# Redesigning a minibinder against SecB, swap by swap

The target is the protein-export chaperone SecB from Flavobacteriaceae, possibly a single domain of it: MALSQFQFLGYKILKSIIELDETISENSGLEIGFKTSGTVNKNDLTFDLNLSVIIKNSENTLNIEINSLGNFKFEPVDDIDDISNFFYLNASAILFPYIRAYIGTLTNLSGLKAINLPTLNLTNLAEDLKKNTIILN

The starting design is a 70-residue minibinder: SELLSEADILELARELARYFGRQDPAAVEAFADLVRELREQGVRRDAIRIERIDLGNGSLRVEIEITPRQ

The predicted pose of the binder on its target:
């Protein structure tokens, strides 16, 4: 029985930065970037996923940075040093909707038009996450 | 470490609303809901730093930082 025994313990927003120029109120040409990294603890069987979202407009009058953390627990795996891409895909798919909702809420509350993150190709995000994940004892 | 009380939530919400120039009661309550979400994430009062930085010429930066706990 190798079905996912992957438990989401919760998430936290670690940092929210909104920079805006009050003299220019229009948003045009948004560029949205994502960075992921992670930490697997072999002894605790936990996974911490860091997801950062950076949003800028073409005029450089808006800059948003959101740093978040997702906490997961997982069941023992056959090879902890070669964890499946499916692991990272699932973790990313669980965390991302919460961060999307947070950003939409925060941007609306700050007086901006709400920014809804686009649907992402989570496969690419998961591949980057795997590359940026360290495994600790 | 201090748990977020309802009074702490409203204090932080009013601070955020003031920083963004959105001090009407509805905006304050909406910011309070955002801060209550941090409480549901297990964030304590002493882990929260909120800062407004006036960048000049009407530009501003608002930072919300949460220090992780072990």
């Amino acid at each position: 029985m190798a079905l996912s025994q992957f438990q989401f313990l919760g998430y936290k927003i670690l940092k929210s930065i909104i920079e805006l120029d009050e003299t220019i109120s229009e948003n045009s040409g948004l560029e949205i970037g994502f960075k992921t990294s992670g930490t697997v603890n072999k002894n605790d069987l936990t996974f911490d996923l860091n997801l950062s979202v950076i949003i800028k407009n073409s005029e450089n009058t808006l800059n948003i940075e959101i740093n978040s953390l997702g906490n997961f627990k997982f069941e023992p795996v056959d090879d902890i040093d070669d964890i499946s891409n499916f692991f990272y895909l699932n973790a990313s798919a669980i965390l991302f909707p919460y961060i999307r909702a947070y950003i939409g809420t925060l941007t609306n509350l700050s007086g901006l038009k709400a920014i809804n993150l686009p649907t992402l190709n989570l496969t690419n995000l998961a591949e980057d996450l795997k590359k940026n994940t360290i495994i600790l004892n | 470490s201090e748990l977020l009380s309802e009074a702490d939530i409203l204090e932080l919400a009013r601070e955020l609303a003031r920083y963004f120039g959105r001090q009407d009661p509805a905006a304050v309550e909406a910011f309070a809901d955002l801060v209550r979400e941090l409480r549901e994430q297990g964030v304590r009062r002493d882990a929260i730093r909120i800062e407004r930085i006036d960048l000049g010429n009407g530009s501003l930066r608002v930072e919300i930082e949460i220090t992780p706990r072990q």

The site of interest on SecB includes a strand running from Tyr11 to Asp21, a helical stretch from Tyr102 to Ser110, and neighbouring residues such as Glu22, Asn60, Thr61 and Leu69. A strand can offer backbone hydrogen bonds as well as side chains, while a helix presents mainly side chains.

Every structure and outcome here comes from a structure prediction model, and nothing is measured in the laboratory. The starting design, which the model cannot place on SecB with confidence, is the first to serve as the best design so far. All swaps are in the binder.

## Design 1: I64V

Shortening Ile64 in the second strand to valine makes predicted binding weaker. Valine keeps the branching that suits a strand but has one carbon fewer. Neither version docks reliably, so no particular contact can be blamed.

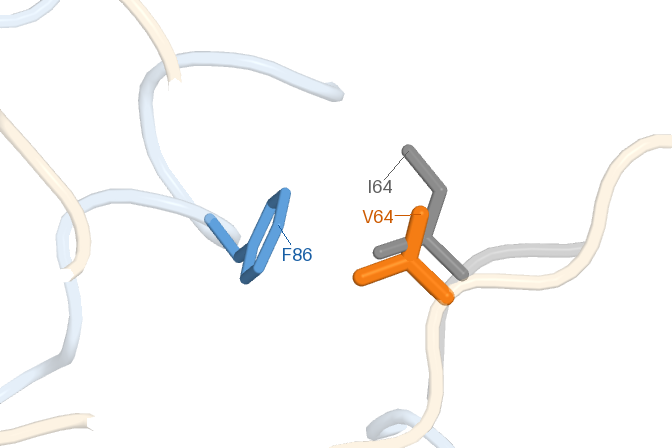
I64V near SecB Phe86, with the old binder laid onto the new pose; in the close-ups, old side chains are gray, new ones orange and target residues blue. Throughout, dashed lines are the polar contacts of just the one model drawn; the discussion ignores those that don't recur across predictions.

## Design 2: F20V

With valine in place of Phe20 in the first helix, predicted affinity decreases. The swap removes a large ring for a residue less suited to helices, but the binder's placement remains too uncertain to explain the result.

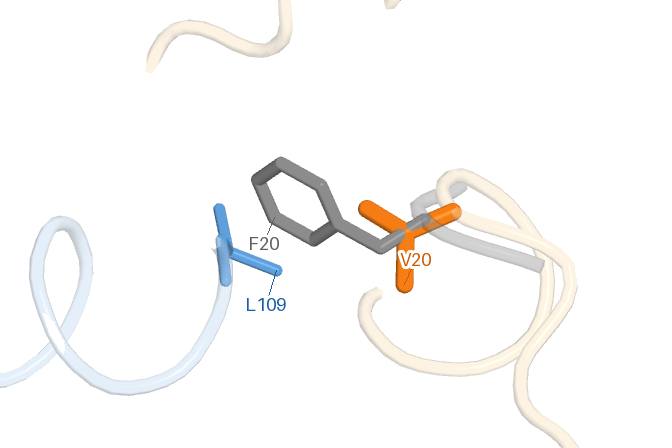
F20V near SecB Leu109, with the old binder laid onto the new pose.

## Design 3: F20M and I64V

Methionine at position 20, combined with valine at 64, comes out behind in the prediction. There is still no dependable pose. Since I64V also loses on its own, this says little about methionine.

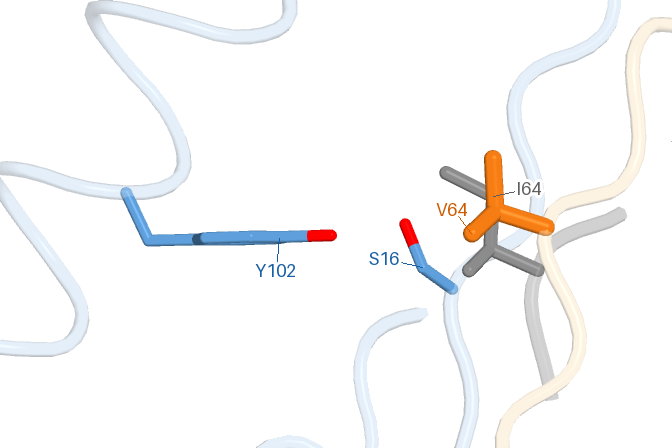
I64V with SecB Ser16 and Tyr102.

## Design 4: E63A

Trimming Glu63 in the second strand to alanine weakens the modelled interaction. A negative charge disappears, but with docking unresolved on both sides of the comparison, contacts offer no explanation.

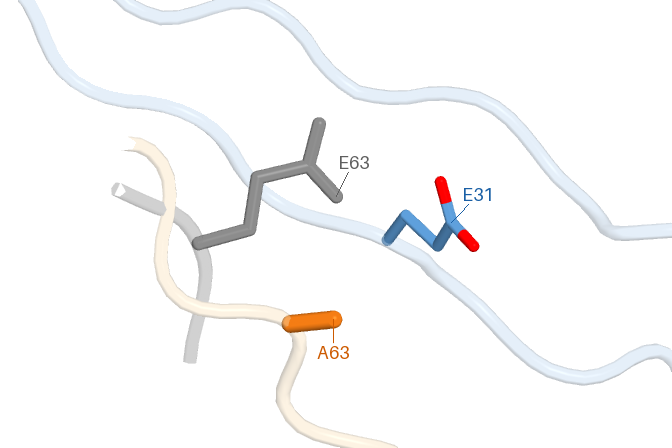
E63A near SecB Glu31, with the old binder laid onto the new pose.

## Design 5: A30V and E65M

This design puts valine at position 30 in the second helix and methionine at 65 in the second strand, and predicted affinity decreases. Both swaps add hydrophobic surface, yet the binder still finds no settled position.

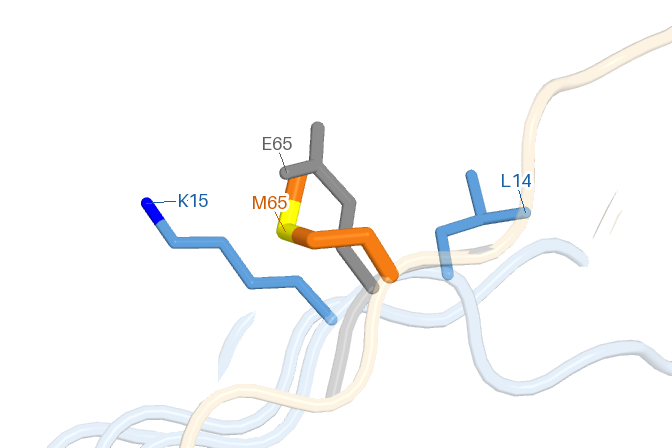
E65M with SecB Leu14 and Lys15.

## Design 6: S59L, L60P and R61K

Changing three consecutive residues of the second strand gives weaker predicted binding. Proline lacks a backbone NH and tends to interrupt strands, making it a plausible culprit. The swaps arrive together, however, and the pose stays uncertain.

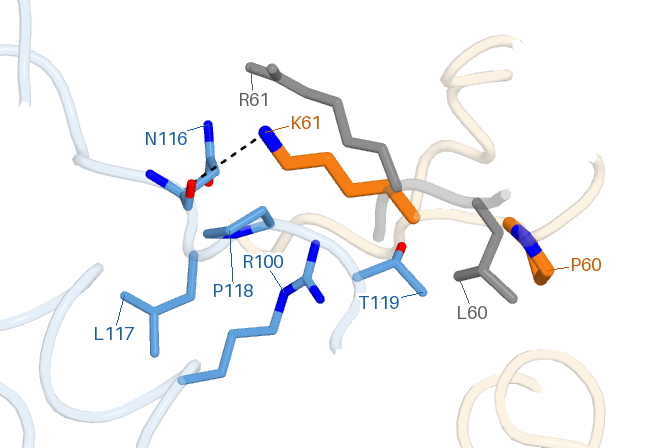
R61K and L60P near SecB Arg100 and Asn116 to Thr119, with the old binder laid onto the new pose.

## Design 7: I66L

Exchanging Ile66 in the second strand for leucine puts the design behind in the prediction. Only the branching differs, and no trustworthy interface emerges to show why it matters. The starting sequence remains the best design so far.

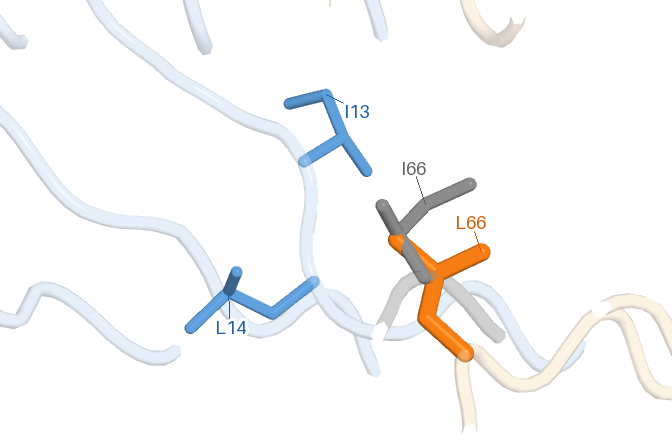
I66L with SecB Ile13 and Leu14.

## Design 8: S59R

When Ser59 in the second strand becomes arginine, predicted affinity increases sharply. The binder now docks in a defined way, with Arg59 forming a salt bridge to SecB Glu19 and a hydrogen bond to the backbone of SecB Asn60. Serine is short and neutral, so arginine's reach and positive charge probably help anchor the binder at this acidic patch.

In this pose, binder residues 60, 62 and 64 pair backbone to backbone with SecB Leu20, Ile18 and Ser16, extending the target's sheet in antiparallel fashion. S59R is carried forward in the new best design so far.

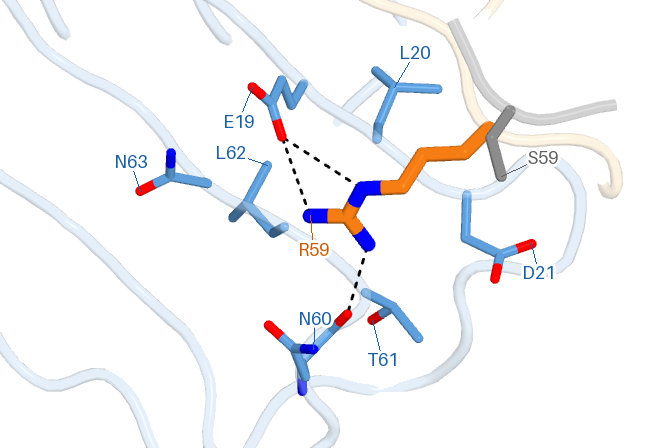
S59R with SecB Glu19 to Asp21 and Asn60 to Asn63.

## Design 9: F31L, Q41R and R59S

Two swaps in the second helix, F31L and Q41R, accompany a return to serine at 59, and the modelled interaction gets much weaker. Previously, Phe31 rested against SecB Leu109, Gln41 touched Tyr11 and hydrogen-bonded to the Ile13 backbone, and Arg59 engaged Glu19 and Asn60. Now the pose itself is uncertain. Losing Arg59 could be enough, given design 8, so the helix swaps cannot be judged separately.

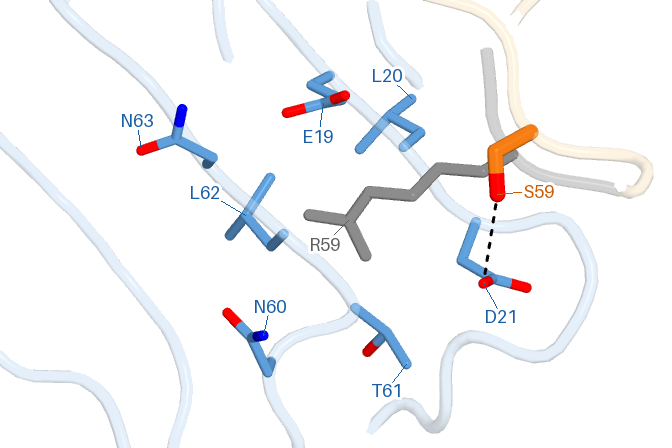
R59S with SecB Glu19 to Asp21 and Asn60 to Asn63.

## Design 10: L34V

Predicted binding is weaker with valine replacing Leu34 in the second helix. Leucine lies against Tyr102, Leu106 and Leu109 on the SecB helix, whereas valine reaches only Leu109. This hydrophobic patch appears to need the longer side chain.

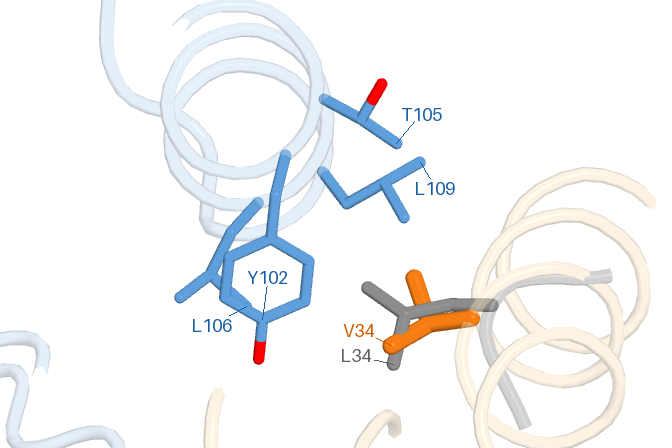
L34V with SecB Tyr102, Thr105, Leu106 and Leu109.

## Design 11: L60R, V62Y and I64Y

Arginine at 60 with tyrosines at 62 and 64 falls far behind in the prediction. These second-strand positions had paired with SecB Leu20, Ile18 and Ser16, and the model can no longer dock the binder reliably. Although the pairing uses backbone atoms, the side chains must still fit. The bulky tyrosines may crowd the junction, but no single swap is isolated.

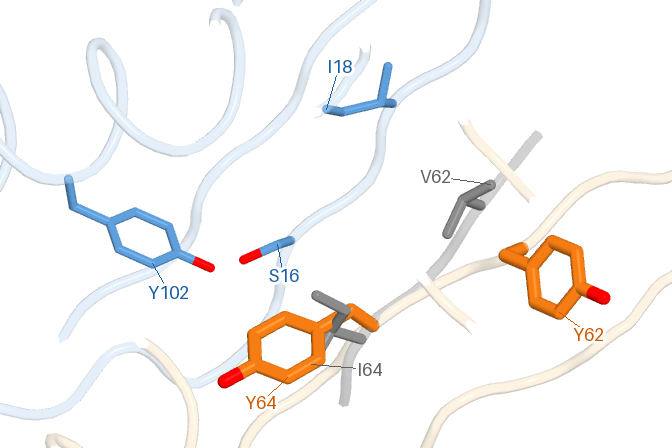
I64Y and V62Y with SecB Ser16, Ile18 and Tyr102, with the variant laid onto the earlier design's pose.

## Design 12: L55R, R61L and E63Q

With L55R in the first strand and R61L and E63Q in the second, predicted affinity decreases steeply. Leu55 had leaned on SecB Glu19, and Arg55 now forms a salt bridge with it. Leu61 keeps the old arginine's packing against SecB Ile17 and Glu19 but loses its salt bridge to Glu19. Gln63 touches Ile17 as the glutamate did, and the binder's Arg59 gains contact with SecB Thr61.

These modest changes do not account for so large a drop. They do show that a new salt bridge is no guarantee of predicted improvement.

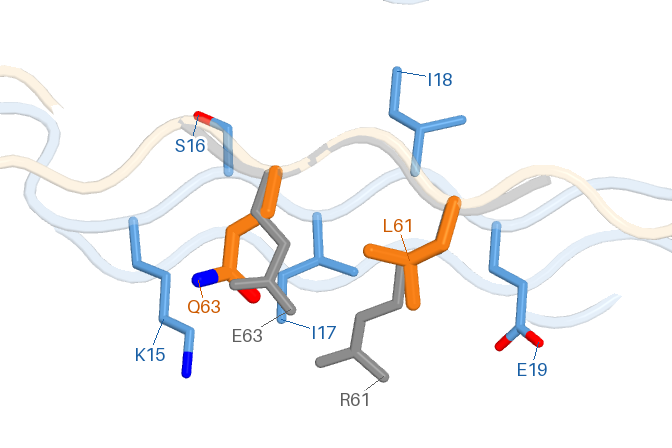
R61L and E63Q with SecB Lys15 to Glu19.

## Design 13: L38Y and L60K

Tyrosine at 38 in the second helix, together with lysine at 60, strengthens the modelled interaction. Leu38 had no lasting contact with SecB, while Tyr38 lies against Ile13 and hydrogen-bonds to Ser16. Lys60 simply preserves the backbone pairing with SecB Leu20. Nearby packing shifts too: the binder's Leu34 reaches SecB Ile18, for example, while Ile64 loses its packing on Ser16.

Tyrosine's long, polar-tipped ring seems the likelier source of the gain, although neither swap is tested alone. Both enter the best design so far.

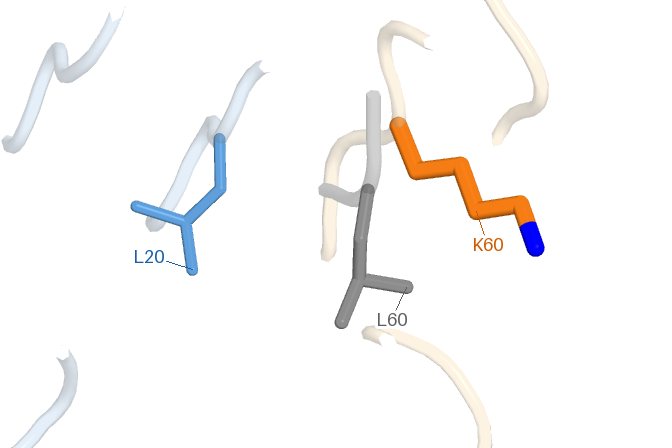
L60K with SecB Leu20.

## Design 14: R22D, A26Q and F31I

Combining R22D in a loop with A26Q and F31I in the second helix makes predicted binding far weaker. Arg22 had hydrogen-bonded to the backbone of SecB Leu109 and Ser110, but Asp22 only grazes that region. Gln26 loses alanine's faint contact with SecB Asn108. Ile31 keeps phenylalanine's contact with Leu109 and adds Thr105, while the binder's Ala30 slips away from Asn108 and Leu109.

The end of a helix exposes backbone carbonyls, which suit arginine's hydrogen bond donors and disfavor aspartate. That makes R22D the leading suspect, though its share is not isolated.

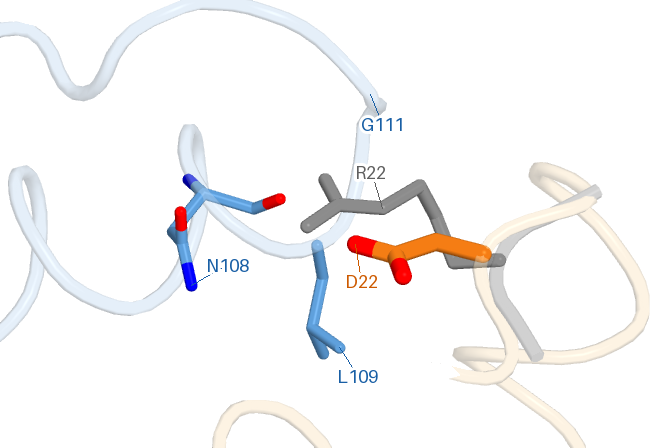
R22D with SecB Asn108, Leu109 and Gly111, with the old binder laid onto the new pose.

## Design 15: K60F

Phenylalanine in place of Lys60 comes out ahead in the prediction. It retains the backbone bond to SecB Leu20 and adds side-chain packing against Leu20 and Glu22. The broad ring probably covers this surface better than lysine or the original leucine. Elsewhere, the binder's Tyr38 gains packing and a hydrogen bond with SecB Tyr102, while Phe20 shifts from Leu20 to Ser110 and Ala30 loses its contacts with the target helix. Phe60 joins the best design so far.

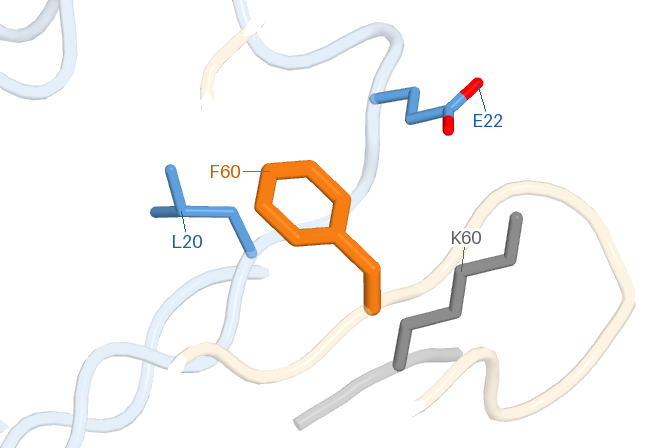
K60F with SecB Leu20 and Glu22.

## Design 16: E65L, I66V and P68L

With E65L and I66V in the second strand and P68L in the following loop, predicted affinity increases. Glu65 only brushed SecB Leu14, whereas Leu65 settles against Lys15. Val66 keeps isoleucine's backbone bond and packing with Leu14. Leu68 turns proline's glancing contact into packing on SecB Leu14 and Leu69. The binder's Tyr38 also picks up the Ile13 and Ser16 contacts seen in design 13, though Glu63 loses contact with SecB Ile17.

Better hydrophobic coverage at this end of the strand is a plausible reason, but credit belongs to the group. All three swaps are kept.

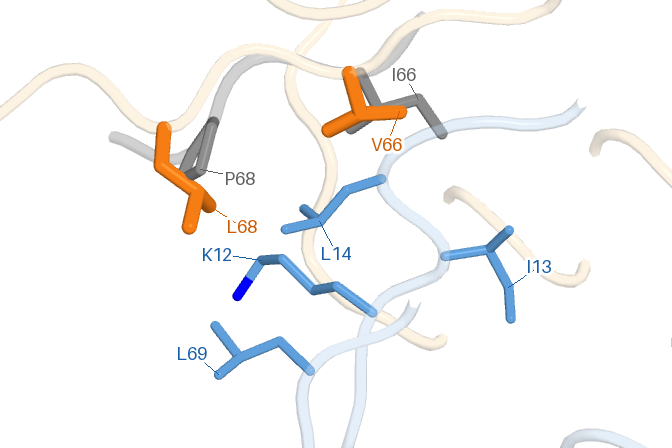
I66V and P68L with SecB Lys12, Ile13, Leu14 and Leu69.

## The final design

Design 16 is the best overall, carrying L38Y, S59R, L60F, E65L, I66V and P68L relative to the start: SELLSEADILELARELARYFGRQDPAAVEAFADLVREYREQGVRRDAIRIERIDLGNGRFRVEILVTLRQ

Its predicted binding is far stronger than that of the starting design, and the model is confident about its interface.

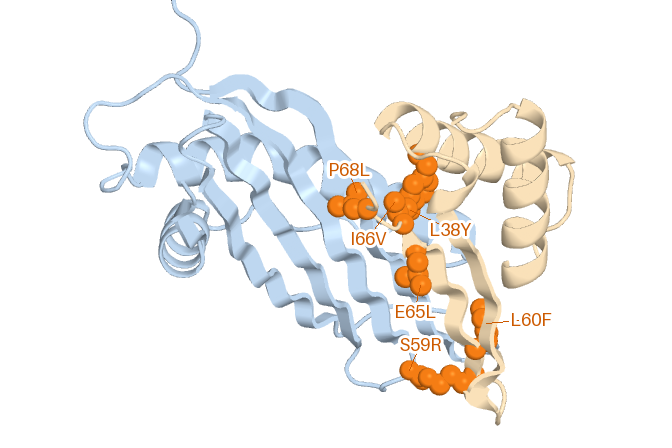
The final complex, with SecB pale blue, the binder pale orange and side chains that differ from the start as orange spheres.

## What SecB wants from a binder

The predictions favor a strand that pairs with SecB's own, using binder positions 58, 60, 62, 64 and 66 opposite target Glu22, Leu20, Ile18, Ser16 and Leu14. The clearest side-chain preference is arginine at 59, which in the final model bridges to SecB Glu19 and Asp21. Phenylalanine at 60 adds packing beside it, and the binder's Arg52 meets SecB Glu22. At the other end, leucines at 65 and 68 and valine at 66 are favored as a set.

On the helical side, the models favor leucine at 34 and accommodate phenylalanine at 20 and 31 against the target's hydrophobic surface. Tyr38 supplies both a ring and a hydroxyl, Gln41 bonds to the SecB Ile13 backbone, and Arg22 engages the end of the target helix.

The predictions argue against serine at 59 and against shortening Leu34 to valine. More tentatively, because the evidence comes from combined swaps, they discourage aspartate at 22, paired tyrosines at 62 and 64, proline within the pairing strand, and moving the arginine from position 61 to 55.